The target was a helix-turn-helix DNA binding domain protein.

Target sequence: MIEYMSVGEVAEYLGLSLNTIKSYDRRGYMPEPDARIGRNFGWSQATIDEWHANRPGRGSRTDLHG

Starting antibody Fv, its heavy (H:) and light (L:) chains each numbered sequentially: VH: EVQLVESGGGLVQPGGSLRLSCAASGFTLSDYEMHWVRQAPGKGLEWVAYIRTKRDRIDYADSVKGRFTISADTSKNTAYLQMNSLRAEDTAVYYCSRADFEIDYGISLAYWGQGTLVTVSS VL: DIQMTQSPSSLSASVGDRVTITCRASQADGLNIAWYQQKPGKAPKLLIYAASILQSGVPSRFSGSGSGTDFTLTISSLQPEDFATYYCQSLDLYFTFGQGTKVEIK

Predicted complex (target, then binder):
Amino acid sequence: MIEYMSVGEVAEYLGLSLNTIKSYDRRGYMPEPDARIGRNFGWSQATIDEWHANRPGRGSRTDLHG
Amino acid sequence: EVQLVESGGGLVQPGGSLRLSCAASGFTLSDYEMHWVRQAPGKGLEWVAYIRTKRDRIDYADSVKGRFTISADTSKNTAYLQMNSLRAEDTAVYYCSRADFEIDYGISLAYWGQGTLVTVSS
Amino acid sequence: DIQMTQSPSSLSASVGDRVTITCRASQADGLNIAWYQQKPGKAPKLLIYAASILQSGVPSRFSGSGSGTDFTLTISSLQPEDFATYYCQSLDLYFTFGQGTKVEIK
């Protein structure tokens, strides 16, 4: 059985609100999903961990002011 | 240095159209979410729209959906707000803003232009 | 949609006073609440994001707190340059601003 996290499970896993993760998904900040069932996306923990750890993304807040 | 300069405001009759520009410098516009926020004279702030060109994401406030179109020209490092079917209640100073993003904190509207005035009056 | 209600609508205070402004959301959107300062004829200036994080370059007399639906901006010792209108904004799913709080210096 392959396990993937829903939007709500990602929010719980990262300690963020559900609306925060829904907003990220709507605005395209989430990584590419690993699975889809109908309209619902799923992410593996490994994908979320890599995204969270390796997303310097746009410059950090310190970069913007330093 | 991050700078945002709005232009294109002016006087227009109800039902008319205007296109606002937000010229960005000091950063690459396609790397950031760009927002329009307006303020009617003597009133508070009202969010209007955002665009994120890198992922083709756009949204609008309900009050302007179907009438306003946000866009960007990355080669000119400029965002635009096309305003059609203008109404008196669209009279406002229009600001553009660049959002910063952080996974743990979300977005913040950290940089603002000085605004451009749109007056819709017969 | 959510509504953001600020209290008070206006206040007068003396230099050195502690000033507290509250912002109440009609429903929770998340912890991403921003506070802005706006002076007449000027664009808003970001003070606080994520409810409590001080924006770089903003004096430490400004602080933010709150969770759920209730959020607070505090100015610990009001200075003459702090007379302005202050706005809160929700920034997760909704982008609603509060109606503003005008702070006047006596």

Every structure and outcome here reflects a computational prediction of the interface, and none was measured at the bench.

In round 1, H:Tyr32Phe and L:Asp92Val together made the binder bind better in the prediction. In CDR-L3, L:Asp92 had lain against target Asn19 and Thr20 and hydrogen-bonded to Thr20. Valine gave up Thr20 but kept Asn19 and a backbone hydrogen bond to Ser23. In CDR-H1, H:Tyr32 had grazed target Gly59, and phenylalanine grazed Arg58 instead. L:Asp29 also lost a backbone bond to Asn19, and L:Leu93 left Lys22. Shedding polar groups may have made the surface easier to bury, but the contacts did not explain the gain. Both substitutions entered the parent sequence.

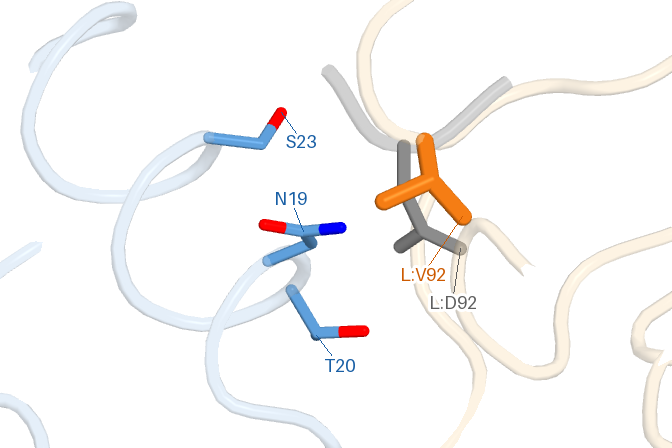
L:Asp92Val beside target Asn19, Thr20 and Ser23, with the old side chain gray, the new one orange and target residues blue. In every panel, a dashed line is a polar contact in that particular model; the text follows the consensus of the predictions, so the two can differ.

In round 2, the verdict on H:Thr53Ala with H:Asp104Met was essentially unchanged predicted binding. Neither threonine nor alanine at H:53, in CDR-H2, held a steady contact with the target. In CDR-H3, H:Asp104 had touched and hydrogen-bonded to target His52, while methionine lay against both His52 and Leu16. The added nonpolar contact may have offset the lost bond. Neither substitution was kept.

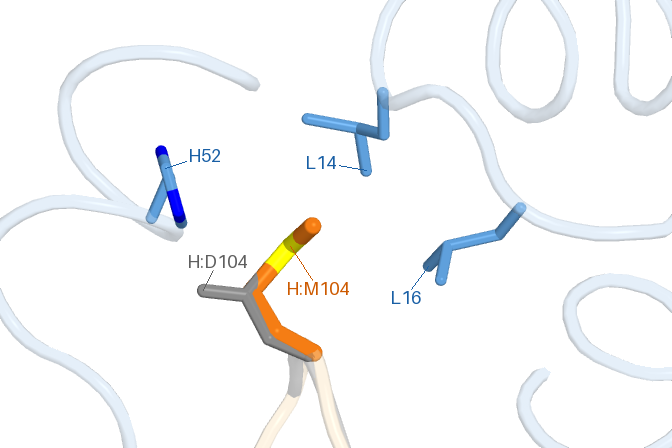
H:Asp104Met near target Leu14, Leu16 and His52.

In round 3, the binder carrying H:Glu102Asp and H:Asp104Met had a modelled association on par with that of the parent sequence. The shorter acid at H:102, in CDR-H3, preserved the backbone hydrogen bond to target Tyr24 and added a salt bridge to target Arg55. Methionine again traded the bond to His52 for contact with Leu16, and the pose shifted. The new charge pair brought no net benefit in this combination, which was set aside.

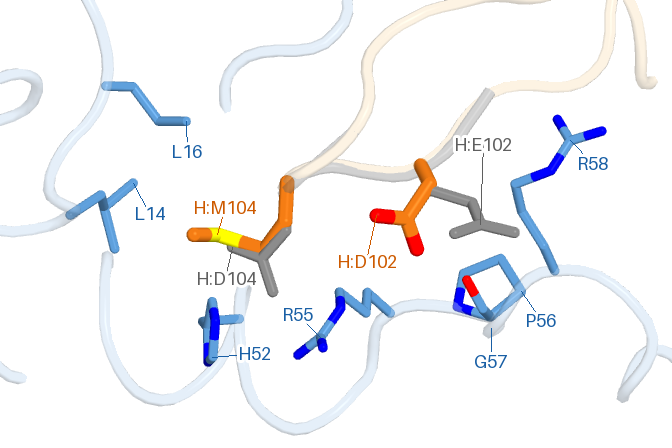
H:Glu102Asp and H:Asp104Met with target Leu14, Leu16, His52 and Arg55 through Arg58.

In round 4, L:Leu93Glu was predicted to leave a poorer binder than the parent sequence. This CDR-L3 leucine had rested on target Asn19 and Ser23, with its backbone bonded to Arg26. Glutamate only brushed Arg26, and neighboring L:Val92 lost its hold on Asn19. The site probably suited a nonpolar side chain lying along the helix better than a charge that favors water. Leucine stayed.

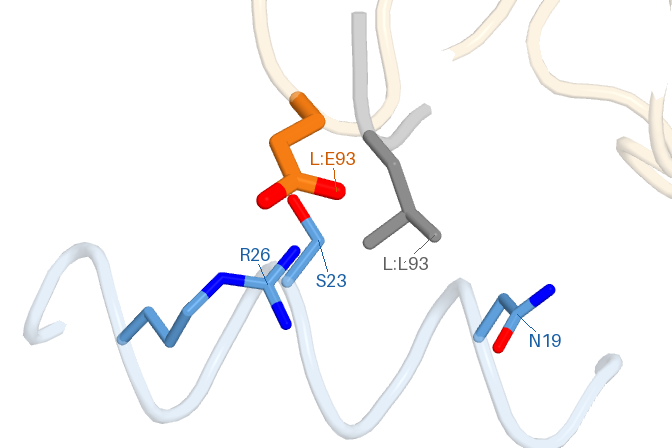
L:Leu93Glu beside target Asn19, Ser23 and Arg26.

In round 5, the bottom line on H:Ser108Gln with L:Asp29Asn was poorer computed binding. In CDR-L1, L:Asp29 had hydrogen-bonded to target Asn19, but asparagine made no lasting contact, although L:Asn32 picked up a bond to Thr20. At H:108, in CDR-H3, neither residue engaged the target. A neutral amide accepts hydrogen bonds less strongly than a carboxylate, which may have mattered, but the two effects could not be separated. Both substitutions were dropped.

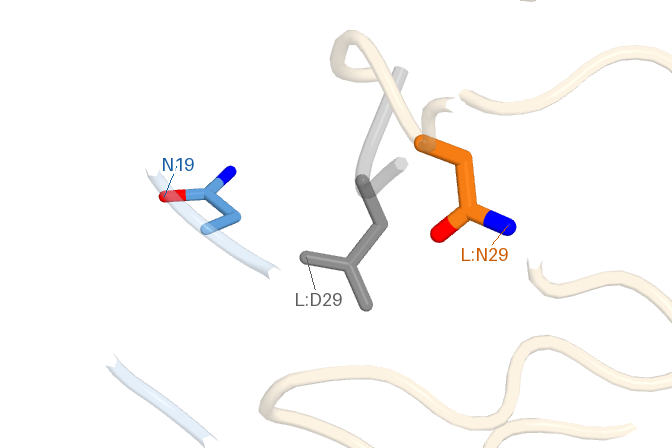
L:Asp29Asn next to target Asn19.

When H:Lys54Glu was introduced in round 6, the modelled complex was about as tight as before. The CDR-H2 lysine had made no steady contact, whereas glutamate lay against target Arg58 and formed a salt bridge with it. H:Asp31 also reached Arg58 and the Gly59 backbone, and H:Phe32 settled on Gly59. This glycine-rich stretch near the target's C-terminus may be too mobile and exposed to reward such contacts. Lysine was retained.

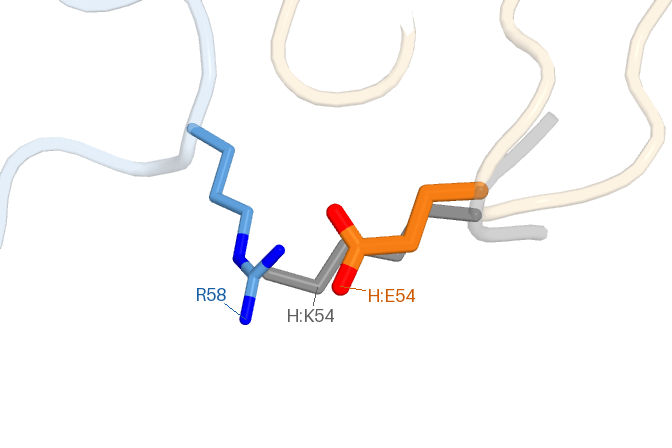
H:Lys54Glu next to target Arg58.

In round 7, H:Phe32Asp, H:Asp100Ser and H:Asp104Ser made the binder bind worse in the prediction. Aspartate at H:32 replaced a glancing contact with target Arg58 by a like charge near target Asp63. In CDR-H3, serine at H:100 lost a salt bridge to Arg61, and serine at H:104 only skimmed Leu16 and His52, offering neither aspartate's bond nor methionine's bulk. Any of these could have contributed, and a new salt bridge from H:Asp59 to target Arg26 did not compensate. None was kept.

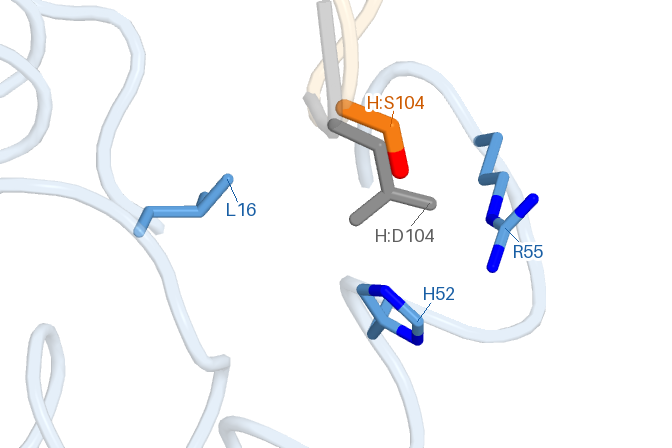
H:Asp104Ser near target Leu16, His52 and Arg55.

In round 8, the verdict on L:Phe95Tyr was no real change in predicted binding. The CDR-L3 ring lay against target Arg27 in both versions, and the new hydroxyl allowed a hydrogen bond to it. H:Phe32 also gained contact with target Thr62. The bond may have done little more than replace one to water. The parent sequence stood.

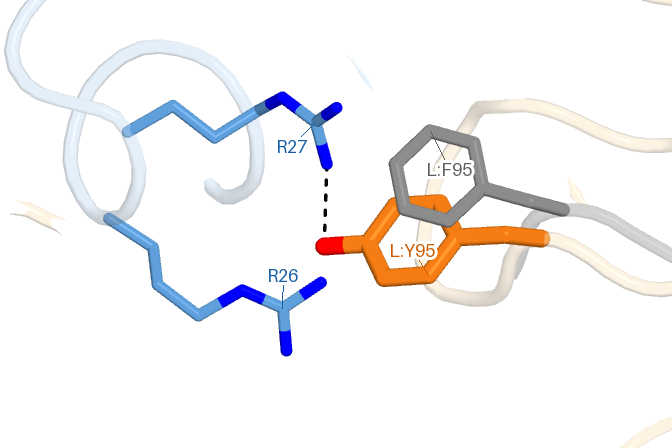
L:Phe95Tyr beside target Arg26 and Arg27.

In round 9, with H:Arg52Phe, H:Glu102Asp and L:Phe95Tyr, the computed association was favored over that of the parent sequence. In CDR-H2, H:Arg52 had bonded to the backbone of target Arg27 and Gly28 and leaned on Tyr29. Phenylalanine kept only the Tyr29 contact. H:Asp102 again bridged to target Arg55, and L:Tyr95 bonded to Arg26 and Arg27. The pose shifted, and L:Asp29 lost its bond to Asn19.

The substitutions at H:102 and L:95 had appeared earlier without a gain, which hinted at a benefit from H:Phe52, perhaps through ring-to-ring contact or removal of a positive charge near an arginine-rich surface. It was never tested alone, so the credit belonged to the set. All three joined the parent sequence.

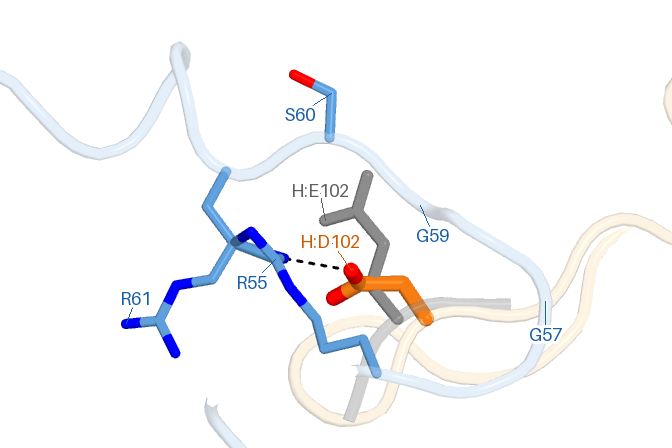
H:Glu102Asp with target Arg55, Gly57, Gly59, Ser60 and Arg61.

In round 10, H:Glu33Lys with L:Ile53Ala was predicted to leave a far poorer binder. In CDR-H1, H:Glu33 had formed a salt bridge with target Arg27 and both touched and hydrogen-bonded to Tyr29. L:Ile53, in CDR-L2, had had no steady contact. The variant could not be placed reliably on the target, so its contacts were unknown. A positive charge facing Arg27 was the likelier cause, though it was not isolated. The pair was discarded.

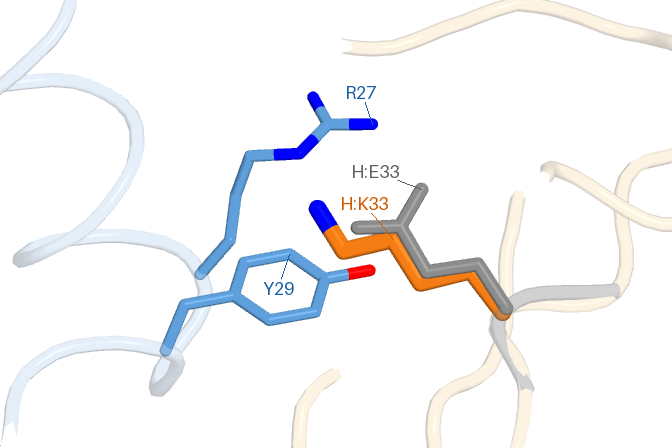
H:Glu33Lys, laid onto the earlier design's pose, beside target Arg27 and Tyr29.

In round 11, the bottom line on H:Ser108Trp was improved predicted binding. Like serine, tryptophan made no steady contact with the target, so direct interaction did not explain the result. The pose shifted, and L:Asp29 recovered its hydrogen bond to target Asn19. The large ring may have braced CDR-H3 or adjusted how the two chains sat together. It was carried into the parent sequence.

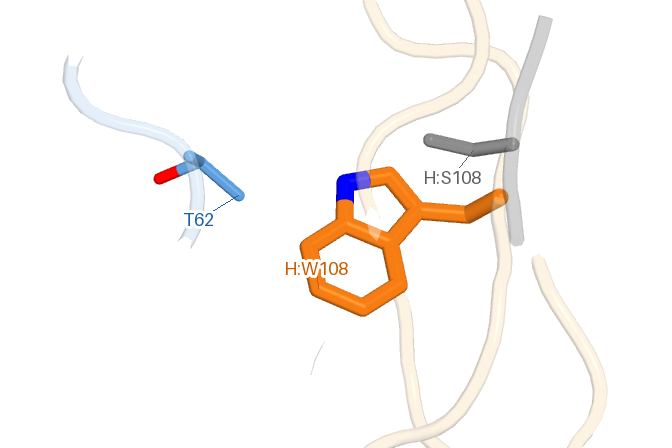
H:Ser108Trp shown with target Thr62.

When H:Gly106Glu and L:Tyr95His were introduced in round 12, the modelled complex was much weaker. Glutamate kept the CDR-H3 backbone bond to target Tyr24, and histidine still bonded to Arg27 but no longer packed against it. The pose moved: H:Tyr50 met Arg27 and H:Asp59 paired with Arg26, while L:Asp29 lost its bond to Asn19. A charged side chain in place of glycine may have crowded the loop, and the smaller ring may have covered Arg27 poorly. Neither effect was isolated, and neither substitution was kept.

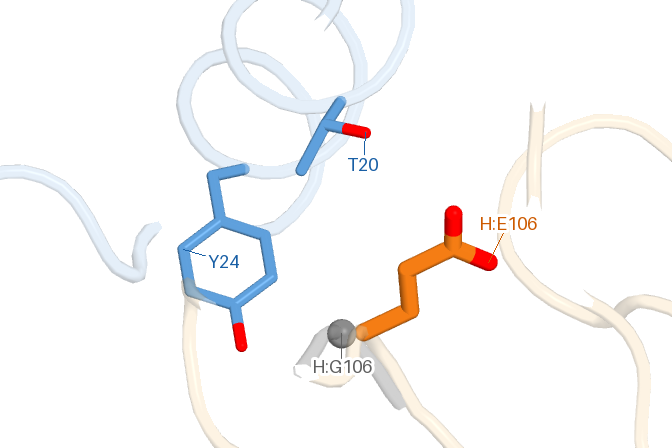
H:Gly106Glu near target Thr20 and Tyr24.

In round 13, H:Glu33Gln and H:Ile107Leu made the binder bind worse in the prediction. Glutamine still touched target Arg27 and Tyr29 and bonded to the Arg27 backbone, but the salt bridge and the bond to Tyr29 were gone. Leucine in CDR-H3 covered Arg27 and Tyr29 as isoleucine had, and H:Asp102 gained packing against target Arg55. Loss of the negative charge seemed the most plausible cause, consistent with round 10. The parent sequence was unchanged.

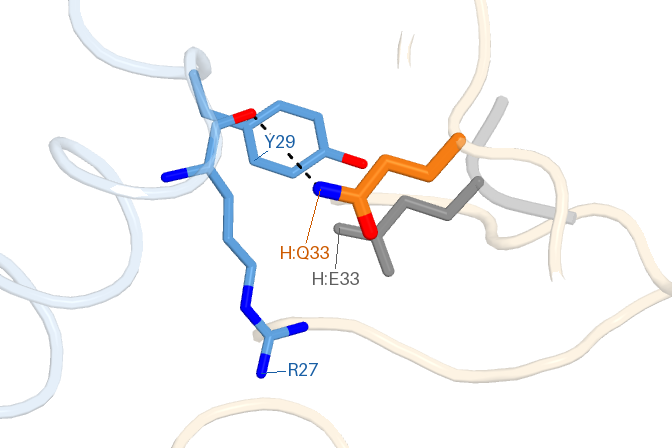
H:Glu33Gln beside target Arg27 and Tyr29.

In round 14, the verdict on L:Tyr95Phe was effectively unchanged predicted binding. The reversion removed the hydrogen bond to target Arg27 but left the ring against it. As in round 8, the hydroxyl appeared dispensable. Tyrosine remained.

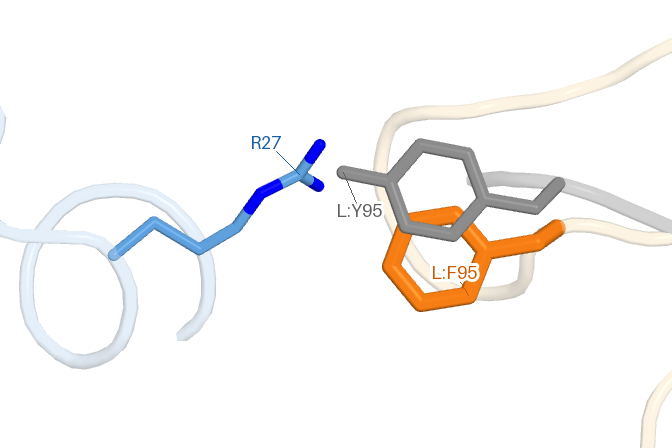
L:Tyr95Phe next to target Arg27.

In round 15, the binder carrying H:Ile103Tyr, H:Asp104Glu and L:Gly30Ala had a computed association less favorable than that of the parent sequence. H:Ile103, in CDR-H3, had nestled against target Trp51, His52 and Arg55. Tyrosine kept these, reached Leu14 and Tyr24, and bonded to His52. Glutamate at H:104 left His52 for a salt bridge with Arg55, and alanine in CDR-L1 lost glycine's faint contact with Ser17 and Thr20.

The pose shifted, bringing L:Val92 onto target Tyr24 but costing H:Asp102 its backbone bond to Tyr24 and L:Asp29 its packing on Asn19. The larger side chains may have displaced the loop, though no single substitution could be blamed. All three were dropped.

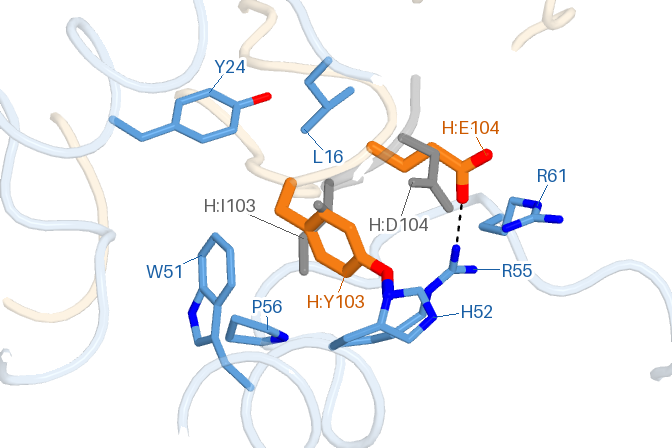
H:Ile103Tyr and H:Asp104Glu among target Leu16, Tyr24, Trp51, His52, Arg55, Pro56 and Arg61.

In round 16, H:Glu33Trp with H:Phe52Leu was predicted to leave a far poorer binder. Both original residues had touched target Tyr29, and the glutamate had paired with Arg27. No dependable pose emerged for the variant. Tryptophan removed the charge and added bulk, while leucine removed an aromatic ring, and either change could have disrupted this patch. Neither was kept.

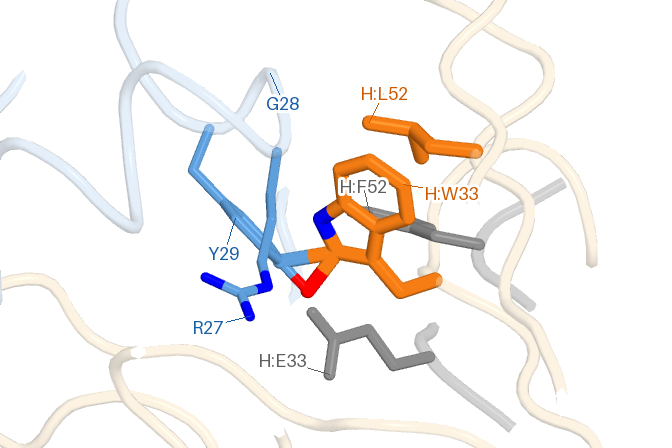
H:Glu33Trp and H:Phe52Leu shown with target Arg27, Gly28 and Tyr29.

The best design was the parent sequence reached in round 11, carrying H:Tyr32Phe, H:Arg52Phe, H:Glu102Asp, H:Ser108Trp, L:Asp92Val and L:Phe95Tyr. It was predicted to bind far better than the starting design, with a confidently modelled interface.

Final sequence: VH: EVQLVESGGGLVQPGGSLRLSCAASGFTLSDFEMHWVRQAPGKGLEWVAYIFTKRDRIDYADSVKGRFTISADTSKNTAYLQMNSLRAEDTAVYYCSRADFDIDYGIWLAYWGQGTLVTVSS VL: DIQMTQSPSSLSASVGDRVTITCRASQADGLNIAWYQQKPGKAPKLLIYAASILQSGVPSRFSGSGSGTDFTLTISSLQPEDFATYYCQSLVLYYTFGQGTKVEIK

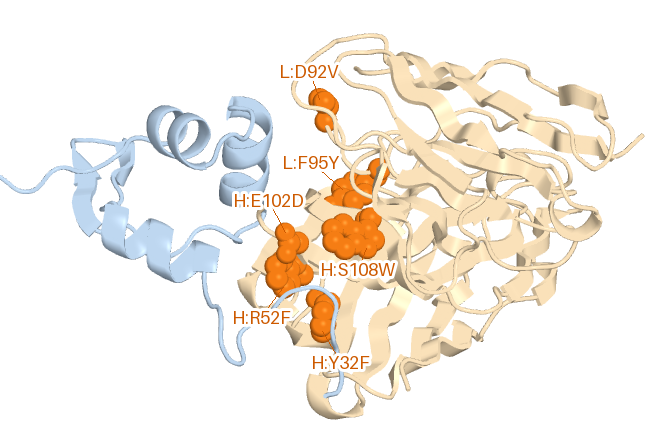
The whole final complex, with the target pale blue, the binder pale orange and side chains that differ from the start as orange spheres.

The predictions favored a binder centered on target Tyr24, Arg27 and Tyr29. Arg27 called for an acid at H:33, since every variant lacking it fared worse, although each carried a second substitution. Around that salt bridge, the favored design placed phenylalanine or tyrosine at L:95 against Arg27, H:Phe52 and H:Phe101 against Tyr29, and H:Ile107 against both. H:Arg55 and H:Arg57 bonded to the target backbone at Gly28 and Arg26.

CDR-H3 held target Tyr24 through backbone bonds from H:Asp102, H:Ile103 and H:Gly106. It offered a short acid at H:102 to target Arg55 and Arg61, a compact hydrophobe at H:103 to Trp51 and His52, and aspartate at H:104 to His52, where methionine also seemed tolerated. The predictions also favored tryptophan at H:108, apparently for an indirect reason, and leucine over glutamate at L:93, while the favored design kept L:Asp29 facing target Asn19.

They argued against a neutral or positive residue at H:33 and, less certainly, against enlarging H:103 or H:106 or placing an acid near target Asp63. An extra salt bridge to target Arg58 or an extra hydrogen bond to Arg27 did not by itself improve predicted binding.